Designing a nanobody against a Nostoc CVNH protein

The target is a CVNH domain-containing protein from the cyanobacterium Nostoc.

Target sequence: MFRNLKNTFKIISVLSPVLLATFFIKPDVALAGRFSETCSFIFGFPADGRYQMRADCVDKAGNRKKTSIDISDYIANYNGNLAWASLGKFHESCEGIEVDDNKLKAKCKDVTGALKDTSINLDEKISNQDGVLAADF

Starting nanobody: QVQLQESGGGLVQAGGSLRLSCAASGSISRIKINGWYRQAPGKEREFVAAINRGGDTNYADSVKGRFTISRDNAKNTVYLQMNSLKPEDTAVYYCAVFLRGADARWYWGQGTQVTVSS

Here is the predicted structure of the unmutated complex.
Amino acid sequence: MFRNLKNTFKIISVLSPVLLATFFIKPDVALAGRFSETCSFIFGFPADGRYQMRADCVDKAGNRKKTSIDISDYIANYNGNLAWASLGKFHESCEGIEVDDNKLKAKCKDVTGALKDTSINLDEKISNQDGVLAADF
Amino acid sequence: QVQLQESGGGLVQAGGSLRLSCAASGSISRIKINGWYRQAPGKEREFVAAINRGGDTNYADSVKGRFTISRDNAKNTVYLQMNSLKPEDTAVYYCAVFLRGADARWYWGQGTQVTVSS
């Protein structure tokens, strides 16, 4: 419920005197992200002009499944900073890339070509969907 | 820095077996992951197998059930046992390690040729 501050859309009129003072537009987004809570042996590597993450993730039956996701499809380098983006291709302008548990770490080029240390929390948008890694876009 | 030396490649008939070895020296205490990759002519290098410090393994779907990665920590050597080989397994096989630390990255060996004839 209180994962990743989603507090931008709260002020709307409501039905009762108490409800008119509060607005509750989303009951729960608990299913987004948080893959690292149920996955192990999490690592990344360059492959086929992409950057892939692999992990062993627990499915709903309790079995461990090997799964992968091309995180370069979902993360870009914006002026030396990693950020979520469609068709991001961050690996093309970053080096020293490491997946360390729930974090992607890298040294990424800014607009001048200088390398900046940067990281992004993969648990923000990567989830374990019944043993399969997926991005929440 | 780390030095990697692959061995054990060669020519084998389909259905056969080979065991690849990768001896590591240098900054071996920093190795977080040992792996094997392969590259067929005209193709990008692809993941084959990996093993972490705890002994957990991961395999590409194309080799699962046929290949086994293992490590002998006393010899600082990683092995790839390749059984039920197919012509599609023909490639240069690279030993690889991921070193942790300030300049974390993958380091690659020179490669060893595996050729599977039909």
């Amino acid at each position: 419920m209180f994962r990743n501050l989603k507090n931008t859309f709260k002020i709307i009129s409501v039905l009762s005197p108490v409800l008119l003072a509060t607005f509750f537009i989303k009951p729960d987004v608990a299913l987004a992200g948080r893959f690292s809570e149920t996955c192990s042996f999490i690592f990344g590597f360059p492959a086929d002009g992409r950057y892939q993450m692999r992990a062993d993730c627990v499915d709903k039956a309790g079995n461990r499944k090997k799964t992968s996701i091309d995180i370069s499809d979902y993360i870009a380098n914006y002026n030396g900073n990693l950020a979520w983006a469609s068709l991001g291709k961050f690996h093309e302008s970053c080096e020293g890339i490491e997946v360390d548990d729930n974090k992607l770490k890298a040294k990424c080029k800014d607009v001048t070509g200088a390398l900046k240390d940067t990281s992004i929390n993969l648990d923000e948008k990567i989830s374990n969907q019944d043993g399969v890694l997926a991005a929440d876009f | 820095q780390v030095q990697l030396q692959e061995s054990g490649g060669g020519l084998v008939q389909a259905g056969g077996s080979l065991r690849l070895s990768c001896a590591a020296s240098g900054s071996i205490s920093r190795i977080k992951i040992n792996g094997w990759y392969r590259q067929a002519p005209g193709k990008e290098r692809e993941f084959v197998a990996a093993i972490n410090r705890g002994g957990d393994t991961n395999y590409a779907d194309s080799v699962k059930g046929r290949f086994t990665i293992s490590r002998d920590n006393a010899k600082n050597t990683v092995y790839l046992q390749m059984n039920s080989l197919k012509p599609e397994d023909t490639a240069v096989y690279y030993c690889a390690v991921f070193l942790r630390g300030a300049d974390a990255r993958w380091y690659w060996g020179q490669g060893t040729q595996v050729t599977v004839s039909s």

The site lies mostly on the target's strands and adjoining loops, where aromatic F41, F43 and F45 are accompanied by basic R54, R64 and K66 and acidic E98, D100 and D101. All structures and binding effects here are computed, and experiments would be needed to confirm them.

Numbering runs sequentially along each chain. Each mutant is built from and compared with the template, the best design so far. Replacements are always in the binder, whose variable loops are CDR1, CDR2 and CDR3.

F98->Y changes a CDR3 ring that rests against target E98. Its predicted classification is affinity-reducing. The tyrosine only grazes target E98 and V99, so the added hydroxyl seems to cost packing without finding a partner.

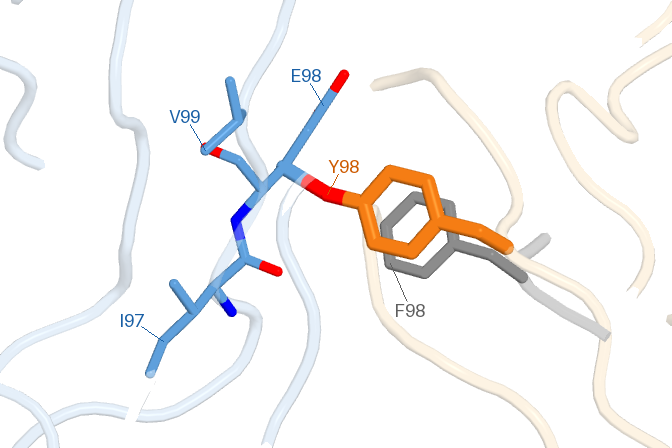
F98->Y near target I97, E98 and V99, with the old side chain gray, the new one orange and target residues blue. Here and below, any dashes link polar atoms that lie close in one sampled model; a bond that most other predictions lack is treated as absent in the text.

I33->S/A50->F alters CDR1 and CDR2 residues that both touch target F43. Predicted affinity for the target is greatly worsened. No reliable pose emerges; lost hydrophobic contact at 33 or crowding at 50 could be responsible.

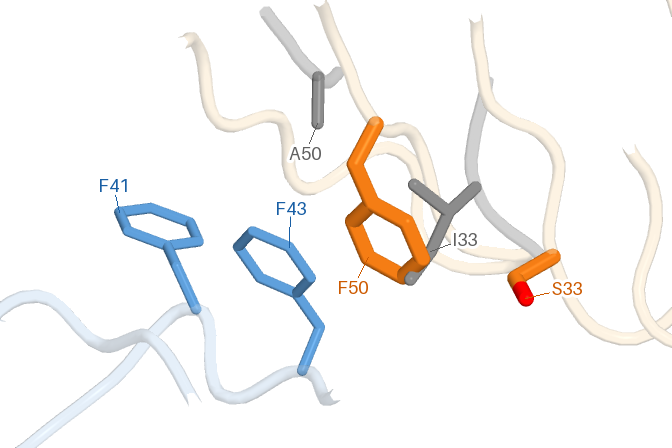
I33->S/A50->F with target F41 and F43.

I51->M/N52->I/F98->Y changes CDR2 residues that respectively graze and lie against target F41, plus the ring on target E98. If tested, it should come out far behind the template. The model cannot place it with confidence, so contacts offer no explanation.

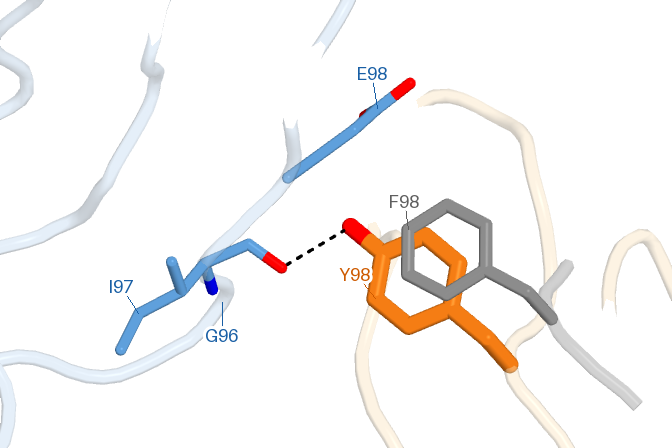
F98->Y with target G96, I97 and E98.

I51->Y/T57->N pairs that marginal neighbor of target F41 with a CDR2 residue whose backbone hydrogen-bonds to target K66. If it is made, the nanobody is expected to bind much worse. Its pose is uncertain, and neither replacement can be singled out.

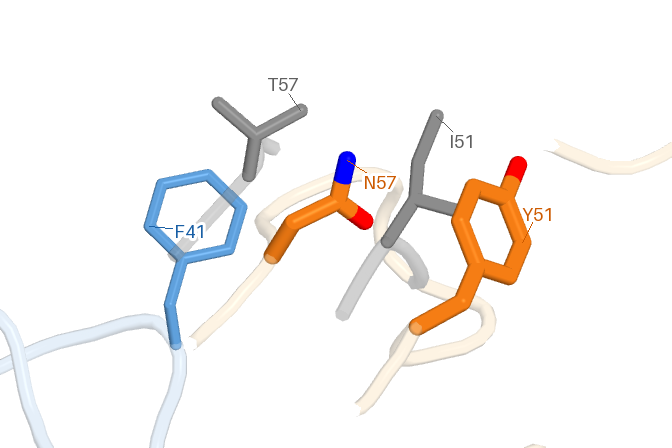
I51->Y/T57->N beside target F41.

N58->Q lengthens a CDR2 side chain that lies against target F41, F43 and R54 and hydrogen-bonds to R54. The mutant is computed to be affinity-enhancing and becomes the template. Glutamine keeps the ring contacts and the R54 bond, adds a hydrogen bond to the target F41 backbone, and touches target D56 and K66. Its longer reach probably helps. Binder W106 and W108 also gain contact with target F43 and F45, respectively.

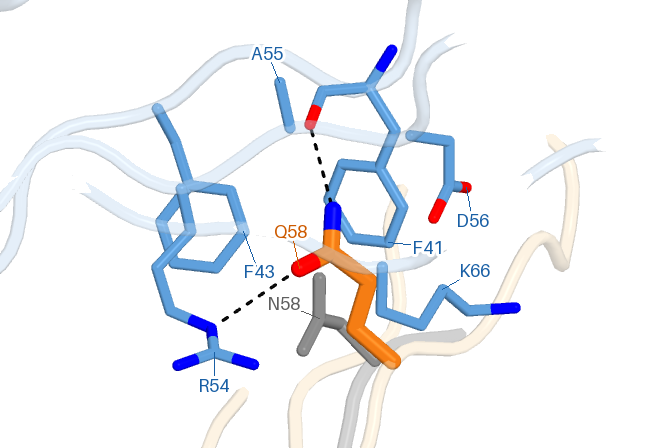
N58->Q among target F41, F43, R54, D56 and K66.

Q58->Y/F98->K replaces that glutamine and the ring against target E98. Modelled affinity improves, and both replacements are carried forward. In a shifted pose, Y58 gives up glutamine's hydrogen bonds but spreads across target F41, F43, F45, R54 and K66. K98 forms a salt bridge with target E98 and a hydrogen bond to the target V99 backbone. A ring among rings and a positive charge beside an acid both make chemical sense, though their shares cannot be separated here.

Elsewhere, binder K32 loses its salt bridges to target E98 and D100. Binder D56 gains one with target R64, while approaching the like charge of the target's own D56.

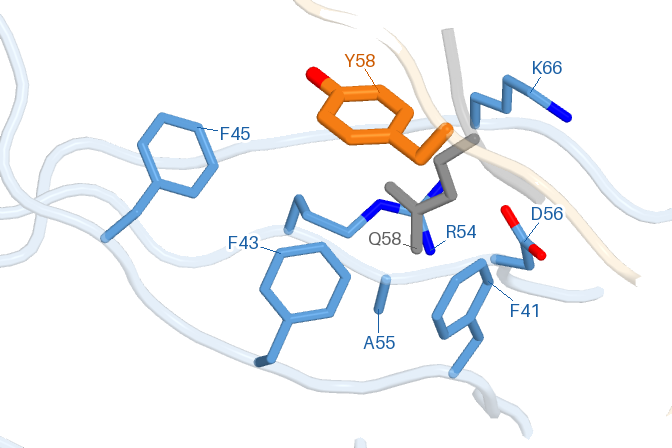
Q58->Y among target F41, F43, F45, R54 and K66.

A50->M/A104->P replaces one alanine against target F41 and F43 and another, in CDR3, against target D100. In a test, it should fall far behind the template. No dependable pose results. Methionine may be too bulky, as phenylalanine may have been at 50, or proline may distort CDR3.

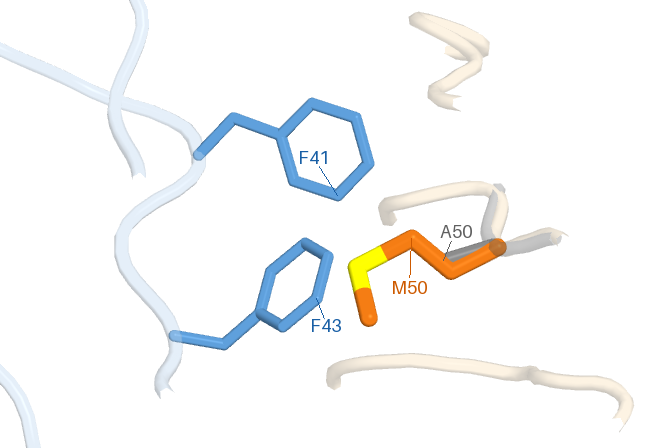
A50->M laid onto the template's pose, with target F41 and F43.

I33->M/N52->M changes residues that both contact target F41, with I33 also on target F43. With these replacements, binding is predicted to be much weaker. The pose shifts: M33 keeps only target F43, M52 merely brushes target F41 and R54, and binder A50 and D56 leave F41. A loosened hold on that ring is a plausible cause.

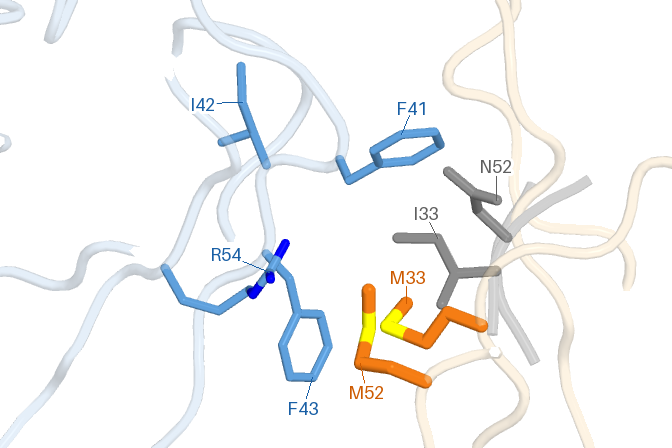
I33->M/N52->M with target F41, I42, F43 and R54.

I33->Y/Y58->N/A104->P alters the isoleucine on target F41 and F43, the tyrosine spanning the aromatic patch, and the alanine on target D100. The computed classification is strongly affinity-reducing. Y33 touches target F41 and bonds to the I42 backbone, while P104 stays on D100. N58 keeps only target F41 and F43, and the bridge to target R64 disappears. These losses may outweigh new backbone hydrogen bonds from binder T57 and Y59.

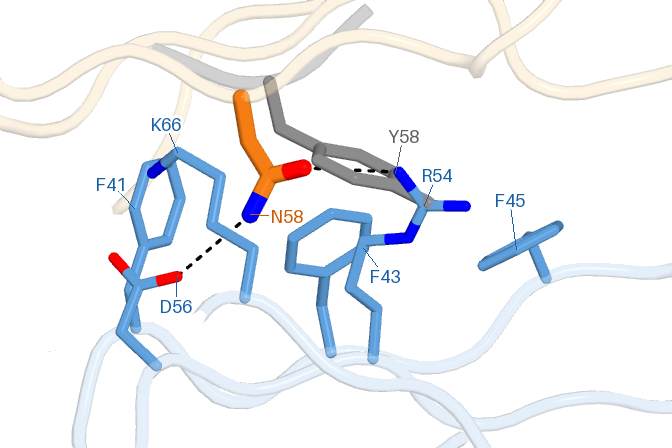
Y58->N with target F41, F43, F45, R54, D56 and K66.

Y58->N alone removes the ring lying across target F41, F43, F45, R54 and K66. Predicted affinity worsens sharply. Asparagine retains F41 and F43 and hydrogen-bonds to R54, but the salt bridges to target R64 and E98 are lost. In this template, tyrosine appears to support contacts well beyond its own.

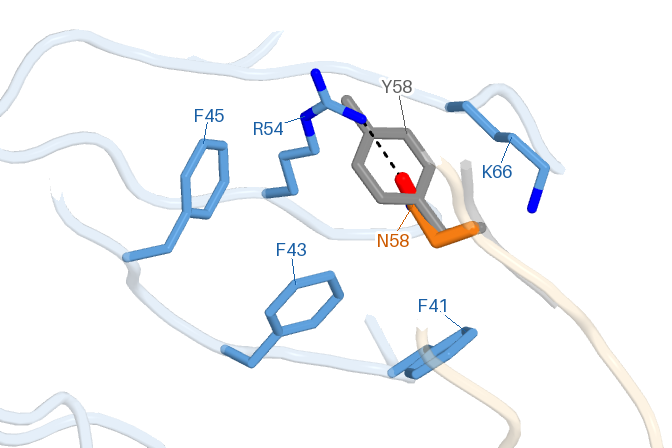
Y58->N with target F41, F43, F45, R54 and K66.

Y58->S exchanges the same broadly packed ring for a still smaller side chain. If tested, it should finish behind the template, though by less than asparagine. Serine makes the same direct contacts as asparagine, but the salt bridges survive, and the backbones of binder T57 and Y59 bond to target K66 and R54. That may cushion the loss.

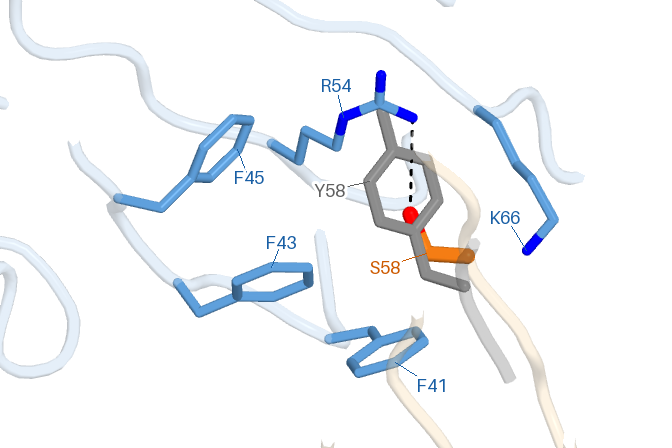
Y58->S with target F41, F43, F45, R54 and K66.

I51->F enlarges a residue that scarcely reaches target F41. Once it is made, the nanobody is expected to bind far worse. No trustworthy pose is found, as with the mutants carrying methionine or tyrosine here. This position usually faces into a nanobody's fold, so isoleucine may be supporting the shape of CDR2.

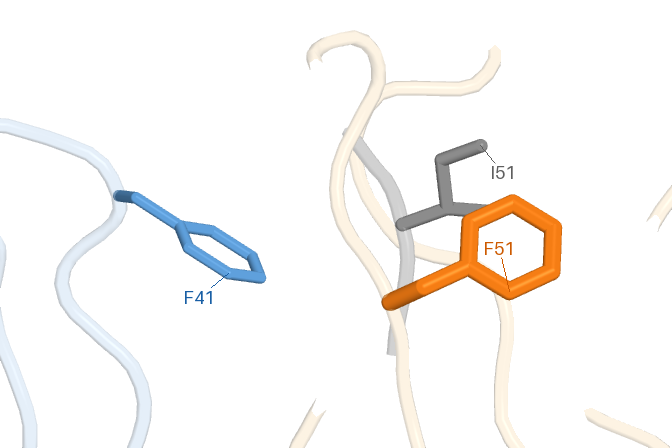
I51->F beside target F41.

I33->F/G54->D/Y58->N changes the isoleucine on target F41 and F43, a CDR2 glycine without lasting target contact, and the tyrosine across the aromatic patch. Its predicted classification is affinity-enhancing, and it becomes the template. F33 covers target F41, I42 and F43, D54 finds no stable partner, and N58 touches target F41 and F43 and bonds to R54. The backbones of binder T57 and Y59 engage target K66 and R54, and framework D61 forms a salt bridge to R54, although binder A50 leaves target F43.

Because Y58->N alone is so costly in the model, its companions must compensate. The broader packing of F33 is the more visible explanation, but an indirect effect of D54 remains possible.

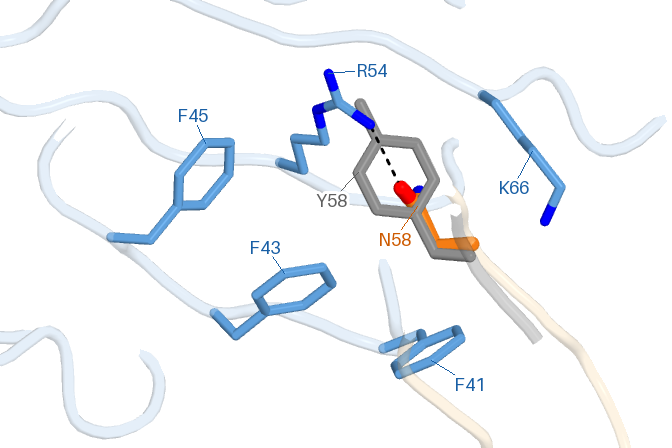
Y58->N amid target F41, F43, F45, R54 and K66.

K32->N/T57->I/A104->Y changes a CDR1 lysine now paired with target D101, the threonine whose backbone bonds to target K66, and the alanine on target D100. Computed affinity drops steeply. Without a credible pose, lost charge pairing and crowding near D100 are only guesses.

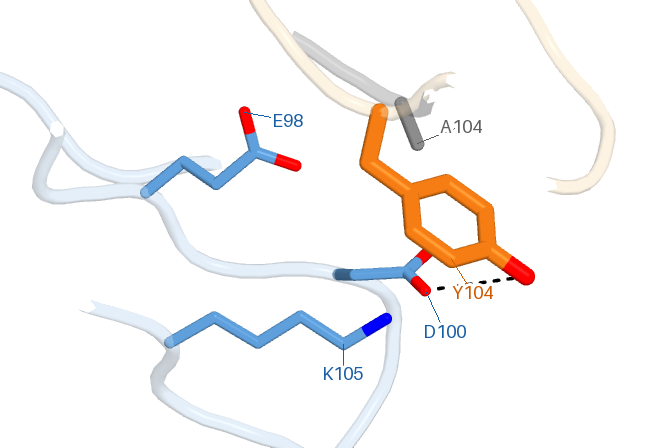
A104->Y near target E98, D100 and K105.

F33->Y/N52->Y alters the ring on target F41, I42 and F43 and the asparagine on target F41. If tested, it should trail the template by a wide margin. The model settles on no convincing arrangement; perhaps the space around F41 cannot accept the hydroxyl, the extra ring, or both.

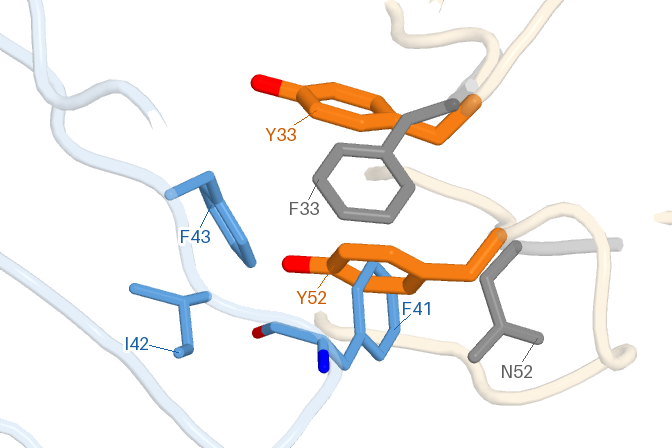
F33->Y/N52->Y laid onto the template's pose, with target F41, I42 and F43.

N52->D/A102->D/W106->Y changes the asparagine on target F41, a CDR3 alanine skimming target K105, and a CDR3 tryptophan that touches target F43 and bonds through its backbone to target E98. If it is made, the nanobody is predicted to bind worse. In a different pose, D52 forms salt bridges with target R54 and K66, D102 has no persistent partner, and Y106 hardly reaches target F43. The new charge pairs apparently do not repay the lost packing.

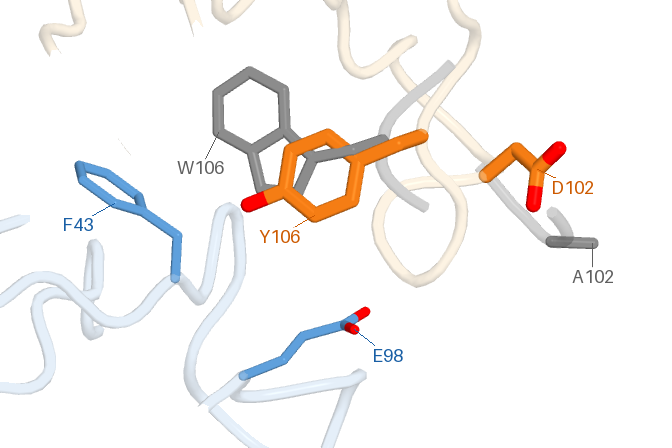
A102->D/W106->Y with target F43 and E98, the old binder laid onto the new pose.

The best design carries I33->F/G54->D/F98->K, with position 58 back at asparagine. It is predicted to bind far better than the starting nanobody, and its interface is modelled with moderate confidence.

Final sequence: QVQLQESGGGLVQAGGSLRLSCAASGSISRIKFNGWYRQAPGKEREFVAAINRDGDTNYADSVKGRFTISRDNAKNTVYLQMNSLKPEDTAVYYCAVKLRGADARWYWGQGTQVTVSS

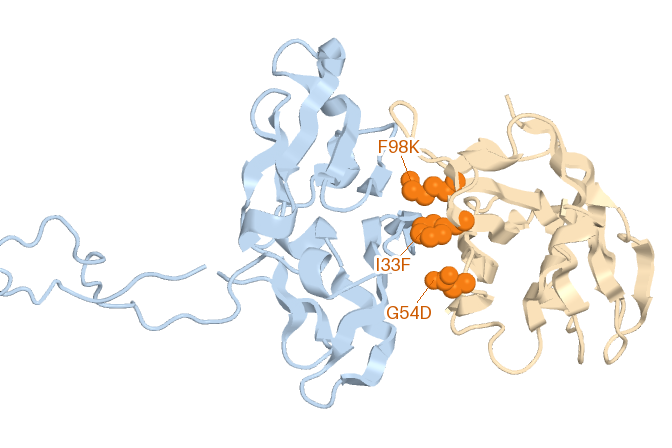
The final complex, with the target pale blue, the binder pale orange and side chains that differ from the start as orange spheres.

The predictions favor a binder that covers target F41, F43 and F45 with aromatic side chains, here F33, framework F47 and W106, with compact A50 and N52 alongside. Position 58 depends on context: tyrosine beats asparagine and serine alongside I33 and K98, while asparagine serves once F33 and D54 are present. Around this center they favor complementary charges, with binder K98 and K32 meeting target E98 and D101, and binder D56 and D61 meeting target R64 and R54, supported by backbone hydrogen bonds from binder T57 and Y59.

They disfavor tyrosine at binder position 98 and phenylalanine at 51, where isoleucine seems best kept. More tentatively, since these replacements come only in combinations, they disfavor bulk at 50, serine, methionine or tyrosine at 33, and replacing N52, A104 or W106.